# Mutating a minibinder against ribosomal protein bS6

The target was small ribosomal subunit protein bS6 from the Microgenomates group.

Target sequence: MNYELTLVLRGDATPAKRKSTADFVEKLVKTFKGSIKKTEDWGKVDLAYEVAKNNSGIFLHFVLELDPAGAKALGEKIRMEEGIIRHLMVRKEKSASA

Starting binder sequence: GEEEESEEEEEELRIVVKIIIIMILFALLDGLDASKFTITFKDKNGKTITVDVQFDGKNFKFTFNGKPYTITIKEFDADDNMVEYKLN

The two are predicted to dock like this:
Amino acid sequence: MNYELTLVLRGDATPAKRKSTADFVEKLVKTFKGSIKKTEDWGKVDLAYEVAKNNSGIFLHFVLELDPAGAKALGEKIRMEEGIIRHLMVRKEKSASA
Amino acid sequence: GEEEESEEEEEELRIVVKIIIIMILFALLDGLDASKFTITFKDKNGKTITVDVQFDGKNFKFTFNGKPYTITIKEFDADDNMVEYKLN
Repeated sequence: MNYELTLVLRGDATPAKRKSTADFVEKLVKTFKGSIKKTEDWGKVDLAYEVAKNNSGIFLHFVLELDPAGAKALGEKIRMEEGIIRHLMVRKEKSASA
Repeated sequence: GEEEESEEEEEELRIVVKIIIIMILFALLDGLDASKFTITFKDKNGKTITVDVQFDGKNFKFTFNGKPYTITIKEFDADDNMVEYKLN
């Protein structure tokens, strides 16, 4: 299954924290026998409203290949990370699943 | 060229859509009104881009670079922060 994972880190996240977070995701994806197809750092984004007392966030984006159980487990681990204020997992609908 | 601008515009649209969906998710989780909101971000050239989003009772609608778009949420799992959507 193809997934897109977007993480929102605190707006004050350092470049070192951004890298360690990406490394954390990479290790988990490999542990769940998946792969990362693409990693992007979208930088600081102003939020439409305050989220966990943050007016901005650092957006990291990953294109992943995982089975559904792995994607769920990844989300559970991410939810436990203190520096990640929100995440979004987008399941890509397969064209063949008509 | 024009092809290069089209690719950059398409990439920006992809980012805009993800930001919109994340704001919808946050509003739903926090019990906030997601029927109308604005996102603002700066592109790589420092230009401020503002997008107004409105829920019409079925879909989320917005205009980006003069073109209208519609986001349809196909599946939403609030417990896992997992979404399946379509952009039209």

All structures and changes in binding described here were computed, and none was checked by experiment.

## Round 1: M23Y + T40Y

In the binder's helix, M23 lay against target L47, A48 and Y49 and made a backbone hydrogen bond to Y49. Binder T40, in strand 1, grazed target D46. Predicted affinity was essentially unchanged, so the starting design remained the parent sequence. Both tyrosines made only glancing contacts, suggesting that their bulk added little useful surface.

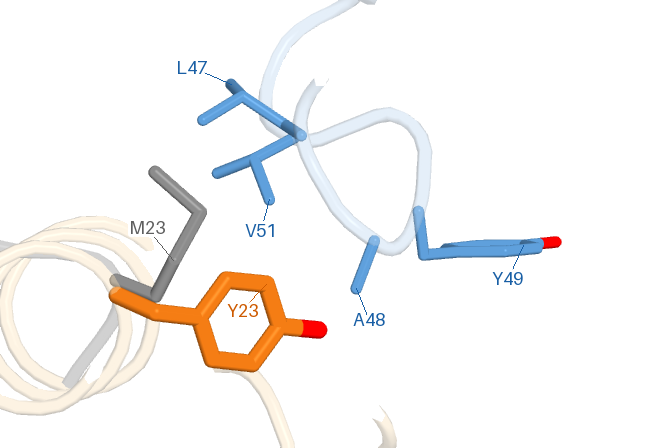
M23Y beside target L47, A48, Y49 and V51, with the old side chain gray, the new one orange and target residues blue. Dashes in these pictures mark polar contacts in a single prediction; the text follows the consensus of the predictions, so the two can differ.

## Round 2: I22L + E84N

Helix residue I22 touched target T6, V8, F59 and L88, while E84, in binder strand 5, formed a salt bridge with target R91 near the like-charged E93. Predicted affinity held steady, and the pair was dropped. L22 kept the hydrophobic contacts except V8. N84 gave up both an attraction and a repulsion, which may have offset each other.

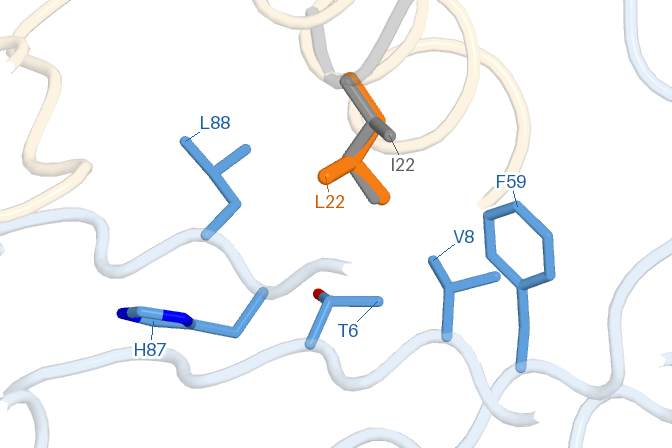
I22L among target T6, V8, F59, H87 and L88.

## Round 3: N81D

N81, in binder strand 5, hydrogen-bonded to target R79 and the backbone of H87, and paired its own backbone with M89. The mutation left predicted affinity about level and was not kept. D81 retained the pairing and formed a salt bridge with R79, but the bond to H87 disappeared, apparently an even exchange.

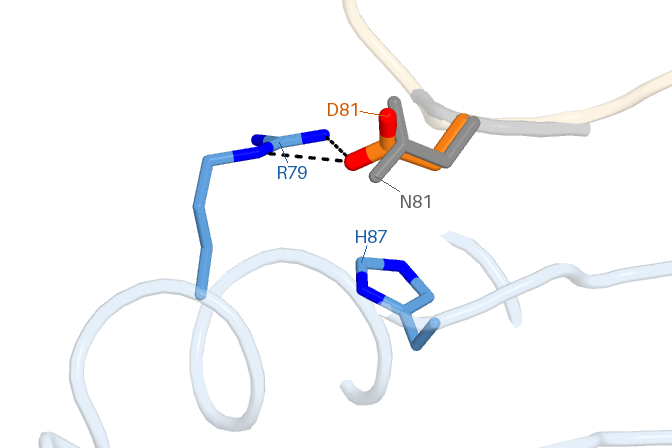
N81D with target R79 and H87.

## Round 4: E75D + E84L

Binder E75, in strand 4, and E84 both formed salt bridges with target R91. No appreciable change in predicted affinity followed, and the parent sequence stood. The shorter D75 had no stable partner and L84 only brushed the target, so these salt bridges appeared dispensable.

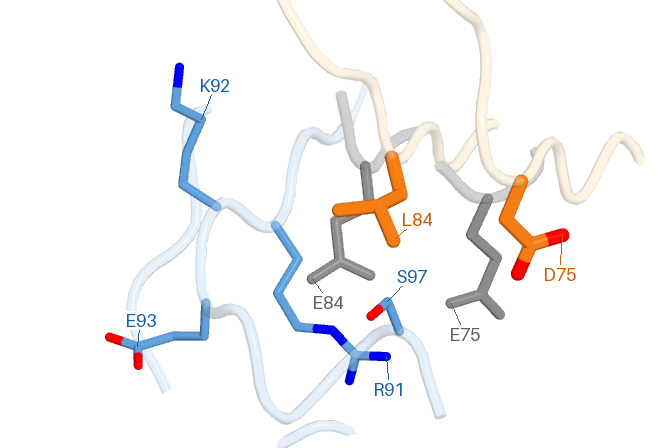
E75D + E84L near target R91, K92, E93 and S97.

## Round 5: V83I + E84M

Binder V83 rested on target L88 and paired its backbone with M89 and R91, next to the E84 salt bridge. Predicted affinity stayed much the same, and neither mutation was retained. I83 still met L88 but lost the backbone bond to R91, while M84 lay along target R91 and E93. Extra bulk at position 83 seemed to offer nothing.

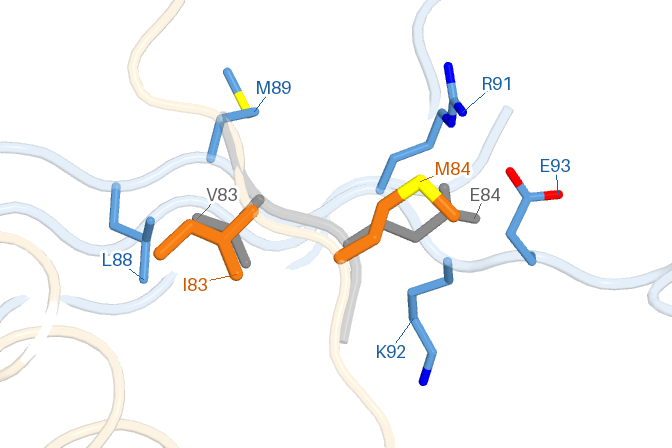
V83I + E84M against target L88, M89, R91, K92 and E93.

## Round 6: K18T

Helix residue K18 formed a salt bridge with target E4 and leaned on W42 and H61. Predicted affinity increased, and K18T entered the parent sequence. T18 touched target T6 and W42. Elsewhere, binder F37 reached target A48, T40 paired with the backbone of target D46, and N81 gained a hydrogen bond to target H87. A small, neutral residue may suit this site because burying a lysine strips water from its charge, a cost that a salt bridge does not always repay.

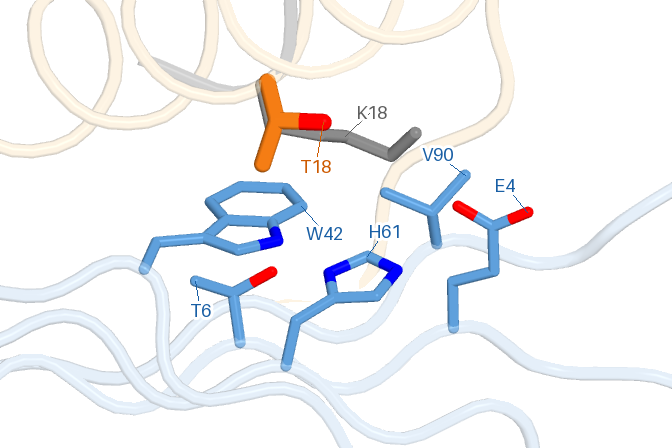
K18T with target E4, T6, W42, H61 and V90.

## Round 7: D80N

In the new parent sequence, loop residue D80 rested against target K72. Removing its charge made no real difference to predicted affinity, and D80 was kept. N80 made the same contact, implying that the negative charge mattered little.

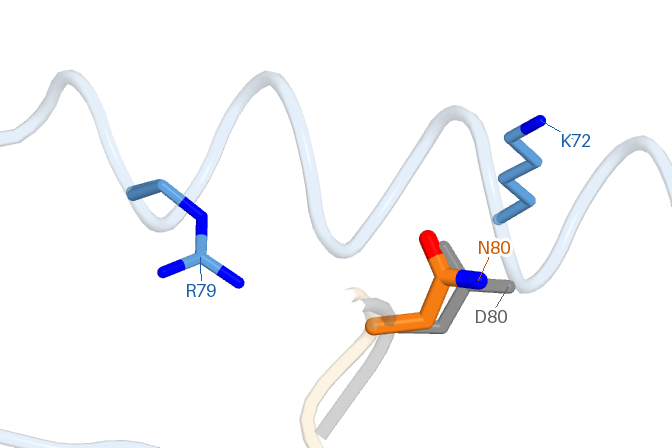
D80N near target K72 and R79.

## Round 8: E75N + D80Q

Binder E75 paired with the charge of target R91, and D80 touched target K72. With amides at both positions, predicted affinity was about the same, so the pair was set aside. N75 only skimmed R91 and Q80 stayed on K72, further evidence that neither acid was essential.

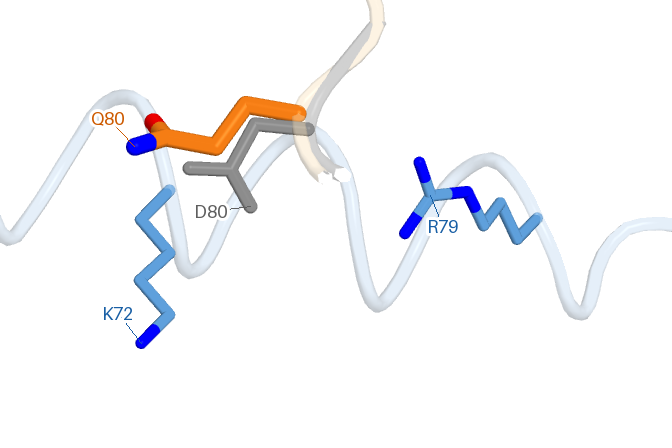
D80Q near target K72 and R79.

## Round 9: I22V + L25Y

Helix residues I22 and L25 both met target L88, with I22 also covering T6, V8 and F59. The pair increased predicted affinity and was carried forward. V22 lost V8, Y25 remained on L88, and binder V83 gained contact with target V90. Shrinking one side chain while enlarging another a turn away may have seated the helix better, although neither mutation was tested alone.

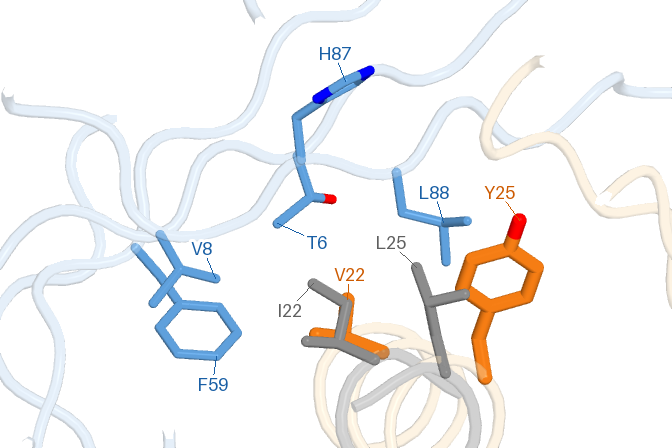
I22V + L25Y facing target T6, V8, F59, H87 and L88.

## Round 10: E11I + Y85Q

Helix residue E11 sat near the like-charged target E40, and Y85, in binder strand 5, covered target V90. Predicted affinity decreased, and the pair was rejected. I11 had no lasting contact, Q85 scarcely reached V90, and binder E75, D79 and D80 lost their contacts with target R91, R79 and K72, respectively. Losing the aromatic packing probably outweighed any relief of repulsion.

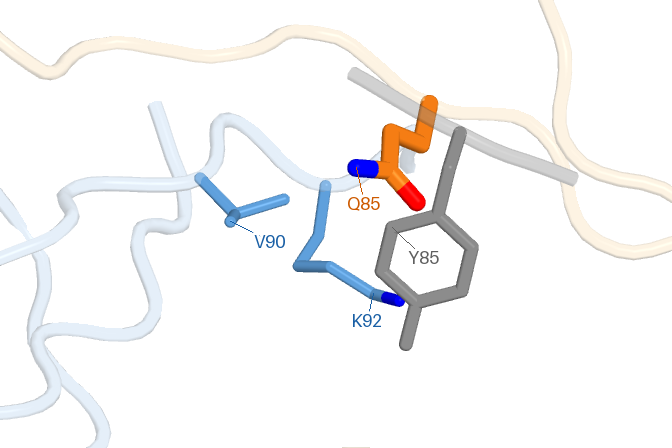
Y85Q beside target V90 and K92.

## Round 11: A27L + V83A

Helix residue A27 touched target Y49 and made a backbone hydrogen bond to it, while binder V83 contacted target L88 and V90. An increase in predicted affinity brought both mutations into the parent sequence. L27 lay against Y49, which now took its backbone hydrogen bond from binder F26 instead of positions 23 and 27. A83 lost V90 but kept L88 and the strand pairing. Leucine may have enclosed Y49 better, or alanine may have eased the strand's fit.

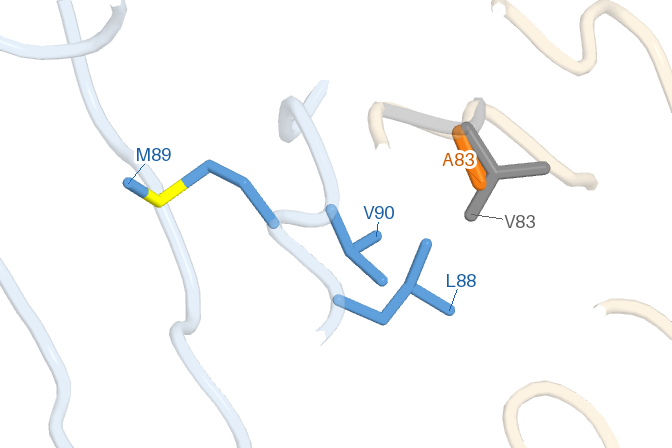
V83A against target L88, M89 and V90.

## Round 12: A34P

Binder A34 lay in a loop without stable target contact. Predicted affinity hardly moved, and the proline was not adopted. P34 was equally detached, and although some contacts shifted elsewhere, any stiffening of the loop seemed unimportant.

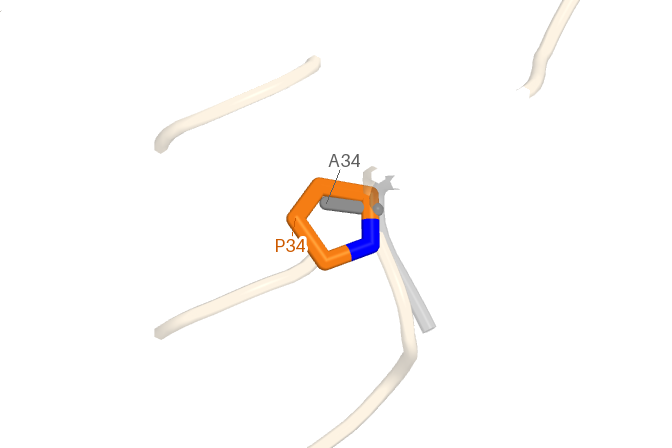
A34P, with no target residue near enough to draw.

## Round 13: M23A + D80N

Binder M23 now contacted target L47 and F59, and D80 still touched target K72. These mutations decreased predicted affinity and were discarded. A23 reached only L47, N80 only grazed the target, and binder F26 lost its hold on target Y49. Since D80N alone had been neutral earlier, M23A was the likelier cause. Tyrosine had lost packing here without penalty in round 1, so the trouble may have been the small side chain or the disturbance around Y49.

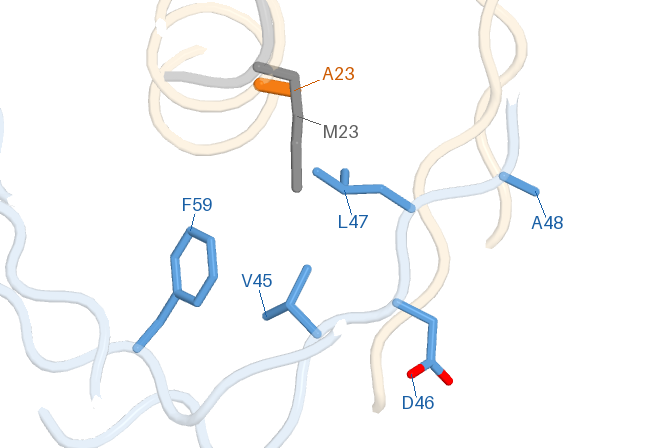
M23A with target V45, D46, L47, A48 and F59.

## Round 14: D79W + E84K

Loop residue D79 made a backbone hydrogen bond to target R79, and binder E84 bridged to target R91. The result was a decrease in predicted affinity, leaving the parent sequence in place. W79 found no steady partner, K84 put a positive charge beside R91, and the salt bridge from binder E75 vanished. Uncharged replacements for E84 had been tolerated, which pointed to the new repulsion, the lost loop bond or both.

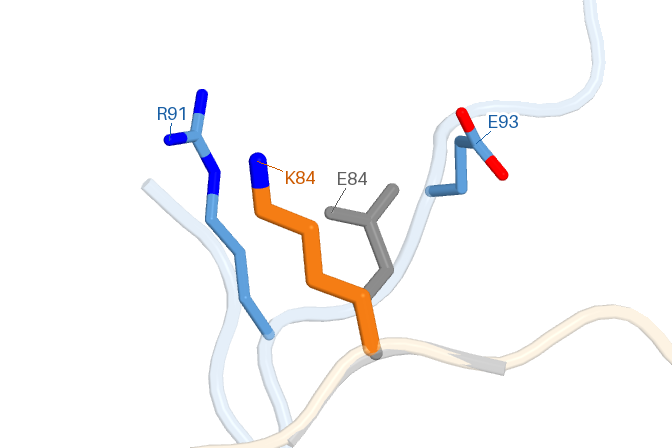
E84K beside target R91 and E93.

## Round 15: F26L + T50V

Helix residue F26 lay against target Y49, R86 and H87, whereas T50, in binder strand 2, had no regular target contact. Predicted affinity increased, and both mutations were kept. L26 gave up H87 but retained the other contacts, including the backbone hydrogen bond to Y49, and V50 stayed off the interface. The contacts did not explain the gain. Leucine may have fitted more easily, or valine may have stabilized its strand.

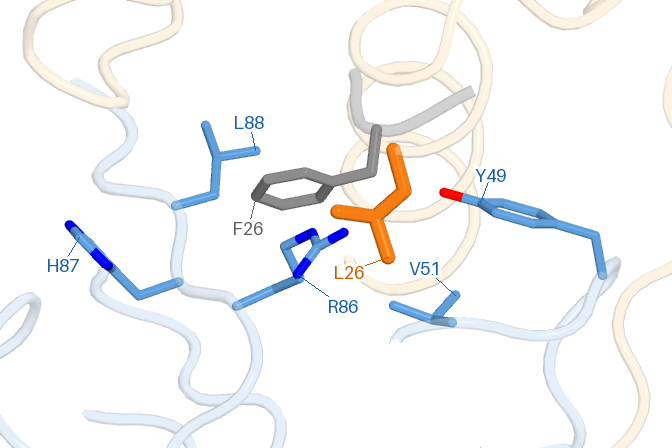
F26L among target Y49, V51, R86, H87 and L88.

## Round 16: L87F

Binder L87, in strand 5, made no persistent contact with the target. Predicted affinity was effectively unaltered, and leucine stayed. F87 found no partner either, so its ring presumably added nothing to the interface.

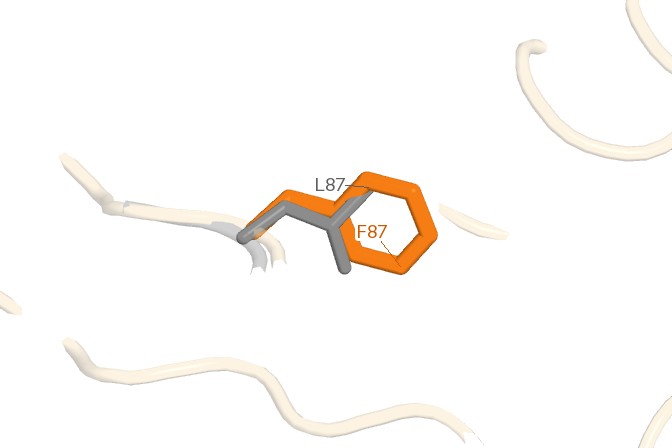
L87F, with no target residue close enough to show.

## Round 17: L29D + D33R

Helix residue L29 brushed target R86, and loop residue D33 had no stable target contact. Predicted affinity decreased, so neither mutation advanced. D29 formed a salt bridge with R86 and R33 remained unengaged, leaving no clear cause in the contacts. An acid beside binder D30 may have crowded like charges, or removing leucine may have weakened the helix.

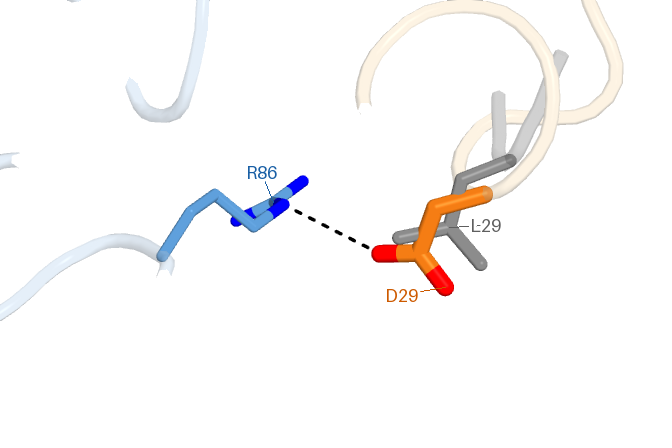
L29D beside target R86.

## Round 18: Y25H + E84H

Binder Y25 rested on target L88, and E84 held its salt bridge with target R91. Predicted affinity decreased sharply, and the pair was rejected. H25 still touched L88, and H84 lay against R91 without a salt bridge. Because that bridge had been expendable earlier, the smaller, more polar ring at position 25 was the stronger suspect, though it was not tested separately.

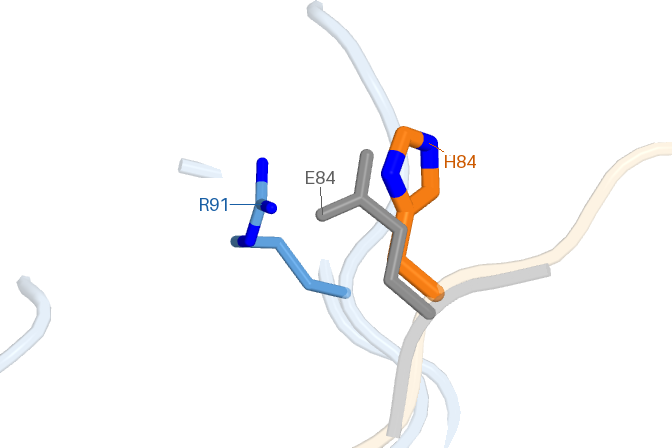
E84H beside target R91.

## The resulting design and what the target favors

The best design came from round 15. It carried K18T + I22V + L25Y + F26L + A27L + T50V + V83A and showed a large increase in predicted affinity over the start, with a confidently modelled interface.

Final binder sequence: GEEEESEEEEEELRIVVTIIIVMIYLLLLDGLDASKFTITFKDKNGKTIVVDVQFDGKNFKFTFNGKPYTITIKEFDADDNMAEYKLN

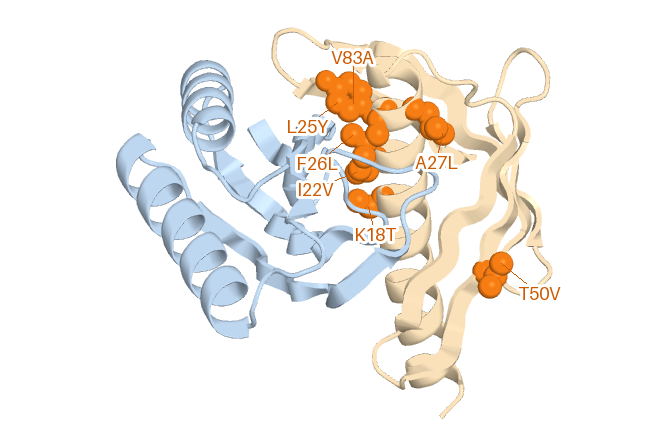
The final complex, with the target pale blue, the binder pale orange and side chains that differ from the start as orange spheres.

The predictions favored a mostly hydrophobic helix face. Binder I15, I19 and a small, neutral T18 covered target W42, while a compact V22 and an aromatic Y25 met target L88. The long M23 reached target L47 and A48. Binder L26, L27 and L32 surrounded target Y49, and D30 paired with target R86.

They also favored backbone pairing from binder positions 81 and 83 to target M89 and R91. Alanine sufficed at 83, flanked by larger side chains: M82 on target Y3, A71 and M89, and Y85 on target V90. Of the retained mutations, only K18T was tested alone.

The acids at binder positions 75, 80 and 84 were replaceable, and added salt bridges brought no predicted gain. On the evidence of paired mutations, the predictions argued against alanine at 23, smaller polar residues in place of Y25 or Y85, an acid at 29, tryptophan at 79 and a positive charge beside target R91.